# Tuning a minibinder against a cyclic nucleotide-binding domain protein

The starting design is a helical minibinder of 67 residues. Its target is a cyclic nucleotide-binding domain-containing protein from unclassified Candidatus Gracilibacteria.

Target sequence: MNILNGIKLLSDLSKKDLENLSLFCQLKKMKKGEILFKEGDEANAMYILKSGNFEIRKRINGSDVILGNVEAEEILGEMALFGNDNKRMATAISKEDSELVTILSFSIKDLANKNPILLEKIKDIINDRIIDNKIVETTLN

Starting design: DEVEKEVKFFFKLAEEFLKRPITYKEMEALYILVKKLVEKADEKTKRRAVRAFNRVFKKFMEQRKKQ

All structures and binding outcomes here come from computation, and none has been measured.

The binder lays helices 2 and 3 across a hydrophobic patch formed by target Leu23, Phe24, Leu104 and Phe106, bordered by the target's polar Gln26, Asn44 and Asp110. Each round makes replacements in the incumbent, the best binder so far, and is judged against it.

## Round 1: Met27Val and Lys58Arg

Is the Met27Val, Lys58Arg variant predicted to lose affinity?

Result: No, predicted affinity is preserved, and the incumbent stays. On helix 2, the shorter Val27 keeps target Phe106 but no longer reaches target Leu104, apparently at little cost. On helix 3, Arg58 only grazes target Gln26, as lysine does.

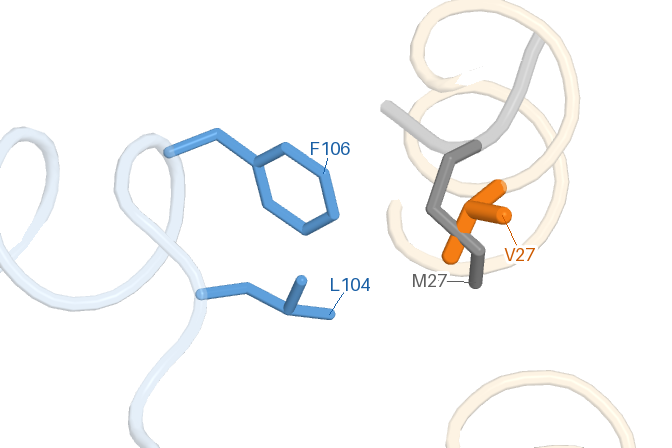
Met27Val beside target Leu104 and Phe106, with the old side chain gray, the new one orange and target residues blue. Dashes in these pictures mark polar contacts in a single prediction; the text follows the consensus of the predictions, so the two can differ.

## Round 2: Asn54Thr and Phe57Leu

Is it true that Asn54Thr with Phe57Leu would leave modelled binding unaffected?

Result: No, modelled binding drops. In the incumbent's helix 3, Asn54 hydrogen-bonds to the target Leu23 backbone, while Phe57 spans target Phe24, Cys25, Gln26, Thr102 and Leu104. The smaller replacements may fall short of these partners, but the variant has no reliable pose to inspect.

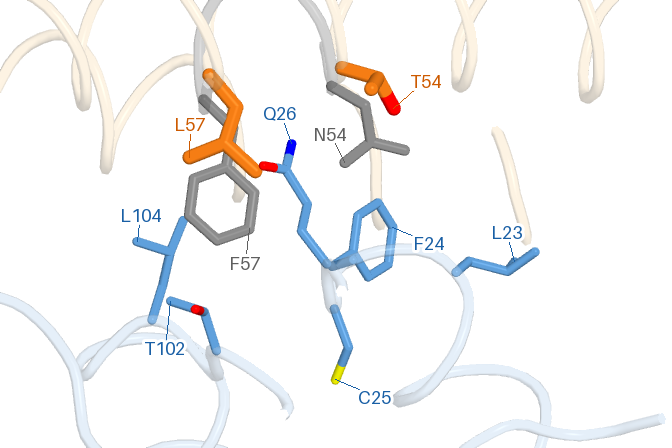
Phe57Leu and Asn54Thr near target Leu23, Phe24, Gln26 and Leu104.

## Round 3: Val34Ala and Phe57Trp

Claim: the Val34Ala, Phe57Trp variant and the incumbent are predicted to bind about equally. True or false?

Result: True, the predictions are similar, so neither replacement is kept. Ala34 on helix 2 still touches target Phe24, and Trp57 retains the phenylalanine's partners. Binder Met27 and Phe60 both lose target Leu104, so gains and losses may cancel.

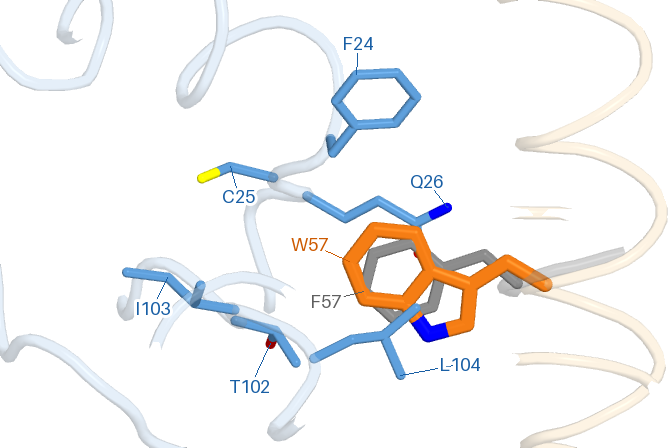
Phe57Trp among target Phe24, Cys25, Gln26, Thr102 and Leu104.

## Round 4: Met27Phe, Glu28Lys and Tyr31Phe

Are Met27Phe, Glu28Lys and Tyr31Phe likely to hurt the interaction?

Result: Yes, they are predicted to hurt it. Along helix 2, positions 27 and 28 keep their partners, but Phe31 lacks the hydroxyl that bonds to target Asp110. Losing touch with that aspartate may matter, as may the added bulk at 27 or the reversed charge at 28.

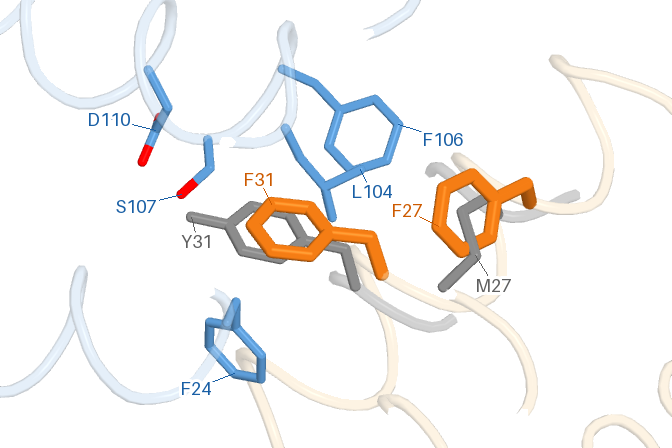
Tyr31Phe and Met27Phe with target Phe24, Leu104, Phe106 and Asp110.

## Round 5: Val50Leu and Phe60His

Does the Val50Leu, Phe60His variant lose computed affinity?

Result: Yes, computed affinity falls sharply. In the incumbent's helix 3, Val50 meets target Leu23, and Phe60 rests on target Asn44 and Leu104. Leucine might crowd its site and histidine might be too polar, though the variant cannot be placed with confidence.

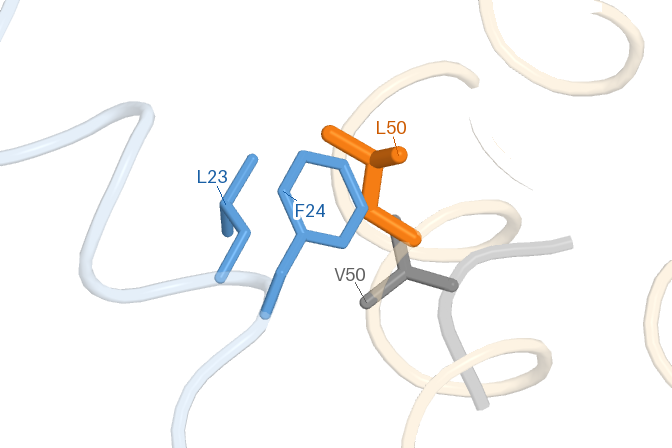
Val50Leu near target Leu23 and Phe24, with the variant laid onto the incumbent's pose.

## Round 6: Tyr24Gly, Tyr31Gly and Phe60Glu

Would Tyr24Gly, Tyr31Gly and Phe60Glu leave predicted binding unaffected?

Result: No, predicted binding drops steeply, and no dependable pose emerges. Both helix 2 tyrosines lean on target Phe106 in the incumbent. Glycine removes their rings and tends to destabilize helices, while Glu60 would bring charge toward target Leu104. Any of these could contribute.

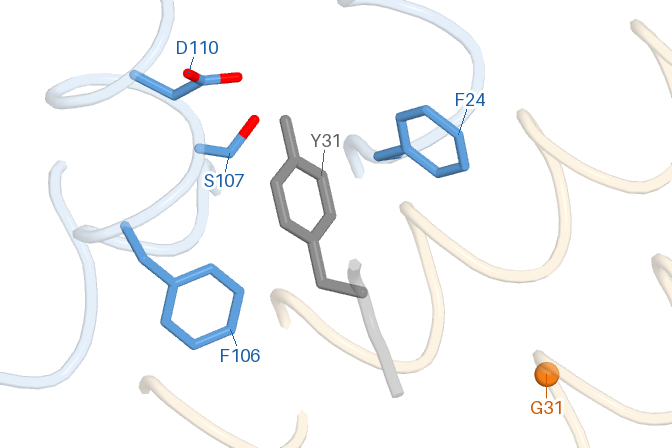
Tyr31Gly near target Phe24, Phe106 and Asp110, with the variant laid onto the incumbent's pose.

## Round 7: Glu28His and Phe60Trp

Claim: the Glu28His, Phe60Trp variant matches the incumbent in modelled binding. True or false?

Result: False; it is predicted to bind better and becomes the incumbent. His28 keeps the glutamate's contact with target Phe106. Trp60 stays on target Asn44 and trades target Leu104 for Phe106, while binder Tyr24 loses its hydrogen bond to target Ser105. The broader ring may cover this edge better, but neither replacement is tested alone.

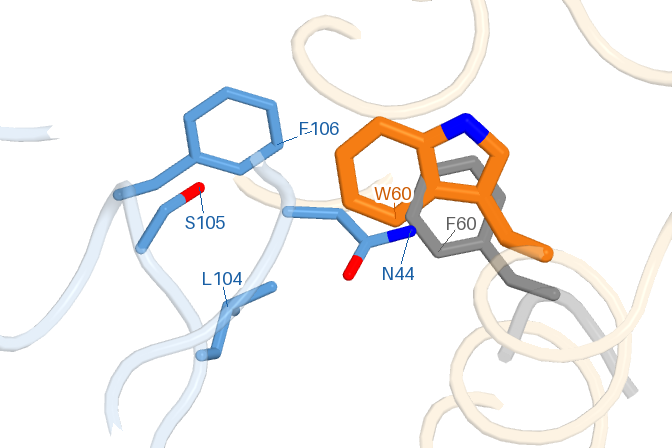
Phe60Trp beside target Asn44, Leu104 and Phe106.

## Round 8: Tyr24Phe and Met27Leu

Could you say whether Tyr24Phe with Met27Leu is likely to hurt the interaction?

Result: No, the pair is expected to help, and both are carried forward. The old side chains touch only target Phe106. In a shifted pose, binder Phe24 also reaches target Asn44, and Leu27 also reaches target Leu104. Binder Asn54 gains a hydrogen bond to target Gln26, suggesting that the whole interface settles more snugly.

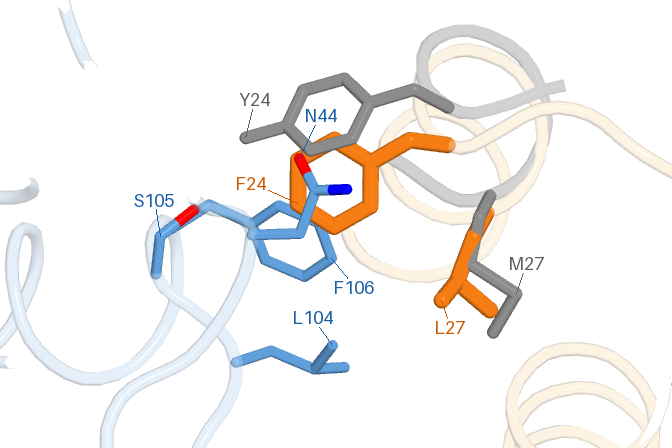
Tyr24Phe and Met27Leu near target Asn44, Leu104 and Phe106, with the old binder laid onto the new pose.

## Round 9: Tyr31Arg and Lys65Tyr

Is the Tyr31Arg, Lys65Tyr variant expected to lose affinity?

Result: Yes, a large loss is predicted. Arg31 keeps target Phe106 and hydrogen-bonds to target Ser107, but gives up the tyrosine's contacts with target Phe24 and Asp110. Position 65 on helix 3 goes from no lasting contact to merely brushing target Ile35, so the missing ring at 31 seems the likelier cause.

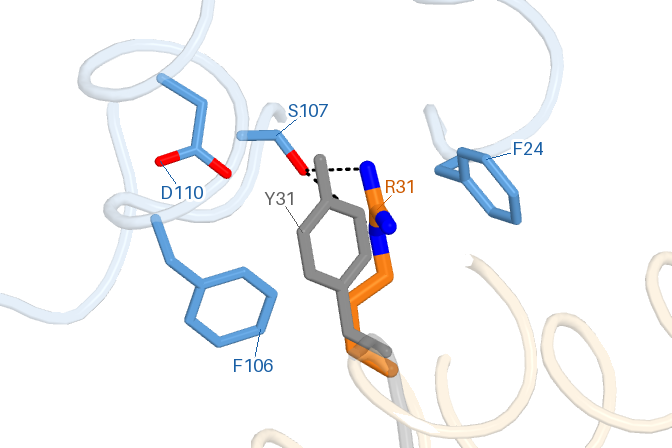
Tyr31Arg with target Phe24, Phe106, Ser107 and Asp110.

## Round 10: Phe24Trp and Phe53Met

Is it true that binder replacements Phe24Trp and Phe53Met would leave computed binding unaffected?

Result: No, computed binding is far weaker. Trp24 adds target Leu104 to its partners, while Met53 on helix 3 loses that leucine and retains only target Phe24. A flexible methionine may substitute poorly for a flat ring, or tryptophan may be too bulky at 24.

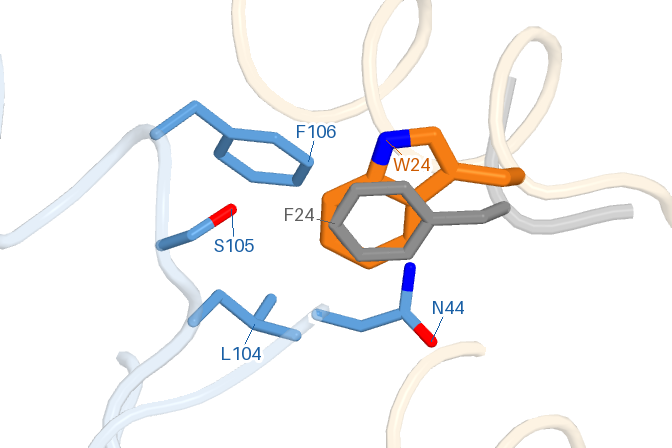
Binder Phe24Trp beside target Asn44, Leu104 and Phe106.

## Round 11: Met61Ser and Arg64Glu

Claim: the Met61Ser, Arg64Glu variant and the incumbent have similar predicted affinity. True or false?

Result: True, the predictions are about equal, and the incumbent stands. Ser61 gives up methionine's packing against target Gln26 and Thr102, and Glu64 loses arginine's glancing contact with target Glu42 and Asn44. This end of helix 3 appears to contribute little.

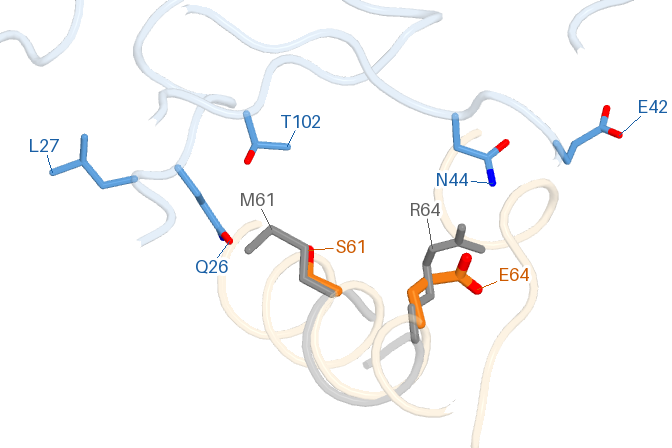
Met61Ser and Arg64Glu near target Gln26, Glu42, Asn44 and Thr102.

## Round 12: Asn54Arg and Lys58Glu

Is Asn54Arg with Lys58Glu likely to hurt the interaction?

Result: Yes, the modelled interaction weakens. Arg54 keeps the hydrogen bond to the target backbone at Leu23 and adds others at Ser22 and Cys25. Glu58, like lysine, skims target Gln26. Binder Leu27 loses target Phe106, but the contacts do not clearly explain the decline.

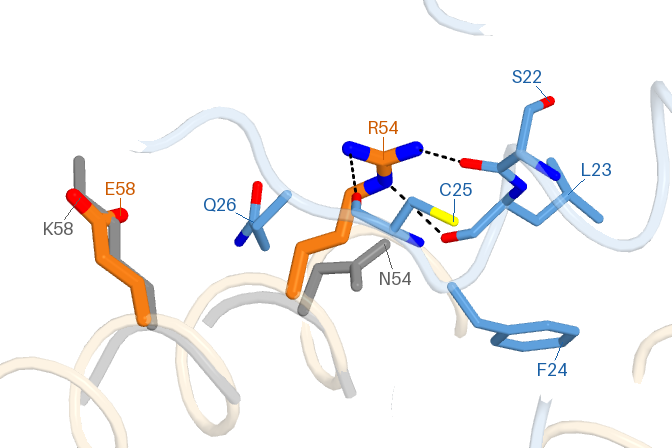
Asn54Arg and Lys58Glu along target Ser22 to Gln26.

## Round 13: Phe24Ser and Val38Lys

Does the binder lose predicted affinity with Phe24Ser and Val38Lys?

Result: Yes, the predicted loss is large. Ser24 hydrogen-bonds to target Asn44 but no longer covers target Phe106. On helix 2, Lys38 presses against target Leu23 and Phe24, where valine makes only faint contact. Both the lost ring and a charge beside hydrophobic residues are plausible costs.

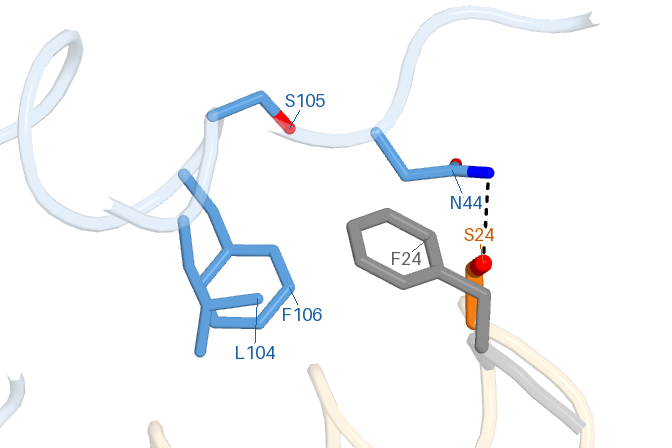
Binder Phe24Ser near target Asn44, Leu104 and Phe106.

## Round 14: Tyr31Trp, Asn54His and Lys58Ser

Would Tyr31Trp, Asn54His and Lys58Ser leave modelled binding unaffected?

Result: No, modelled binding rises, and this variant becomes the incumbent. Trp31 keeps target Phe24, Phe106 and Ser107, and lies against target Asp110 instead of hydrogen-bonding to it. His54 preserves the asparagine's hydrogen bonds while adding packing against target Phe24 and Gln26, and Ser58 gains a hydrogen bond to that glutamine. Wider ring surfaces and the new bond may all help, but their shares cannot be separated.

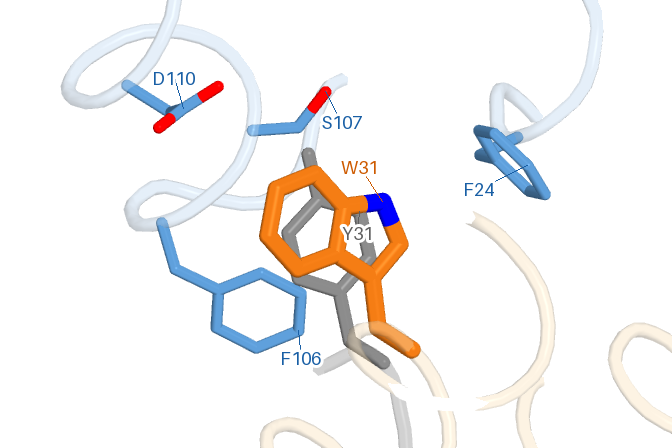
Tyr31Trp with target Phe24, Phe106, Ser107 and Asp110.

## Round 15: His28Glu and Phe57Trp

Claim: the His28Glu, Phe57Trp variant and the incumbent are expected to bind about equally. True or false?

Result: False; the variant is predicted to bind better, and both replacements are kept. The restored Glu28 still touches target Phe106. Here Phe57 meets target Gln26, Thr102 and Leu104, and tryptophan extends that reach to target Phe24 and Cys25. Round 3 includes Phe57Trp without a gain, so its value may depend on the accompanying residues.

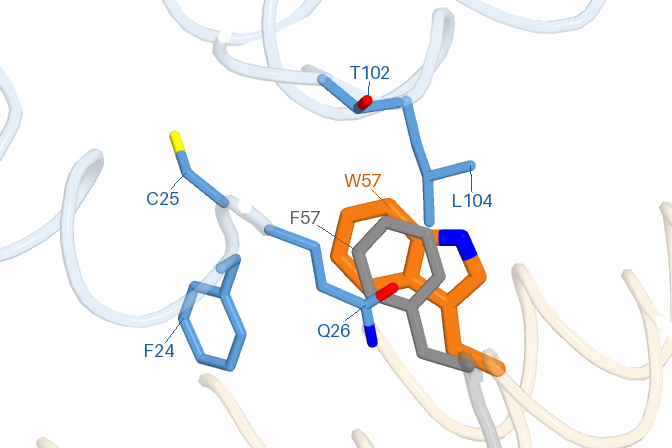
Phe57Trp beside target Phe24, Cys25, Gln26, Thr102 and Leu104.

## Round 16: Ile32Arg and Leu33Met

Could you say whether Ile32Arg with Leu33Met is likely to hurt the interaction?

Result: No, the predicted interaction stays about the same, and the incumbent remains. Neither helix 2 position makes lasting contact with the target before or after, which probably explains the tolerance.

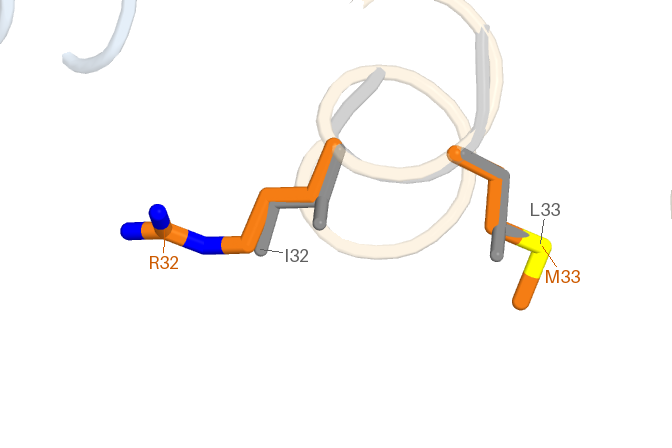
Ile32Arg and Leu33Met, with no target residue close enough to draw.

## The resulting design

The best design overall comes from round 15 and is predicted to bind far better than the start, with a confidently modelled interface. It carries Tyr24Phe, Met27Leu, Tyr31Trp, Asn54His, Phe57Trp, Lys58Ser and Phe60Trp.

Final design: DEVEKEVKFFFKLAEEFLKRPITFKELEALWILVKKLVEKADEKTKRRAVRAFHRVWSKWMEQRKKQ

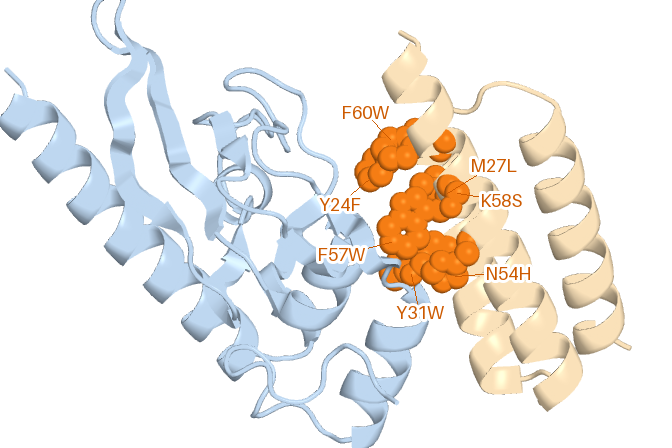
The whole final complex, with the target pale blue, the binder pale orange and side chains that differ from the start as orange spheres.

## What this target wants from a binder

The predictions favor broad, largely aromatic coverage of the hydrophobic patch, though each preference is inferred from grouped replacements. On helix 2, binder Phe24 and Leu27 cover target Leu104 and Phe106, while Trp31 bridges target Phe24 and Phe106. On helix 3, binder Phe53 and Trp57 each span target Phe24 and Leu104, and Trp60 rests on target Asn44.

At the rim, the favored design uses polar partners. Binder His54 hydrogen-bonds to the target Leu23 backbone, His54 and Ser58 both engage target Gln26, and the unchanged Lys35 forms a salt bridge with target Asp110. Binder positions 32, 33, 61 and 64 appear tolerant.

The predictions disfavor variants that remove rings at binder positions 24, 31, 53, 57 or 60, or bring charge to the patch through 31, 38 or 60. Extra hydrogen bonds alone, as with Ser24 or Arg54, do not ensure better predicted binding; the favored designs keep the patch covered.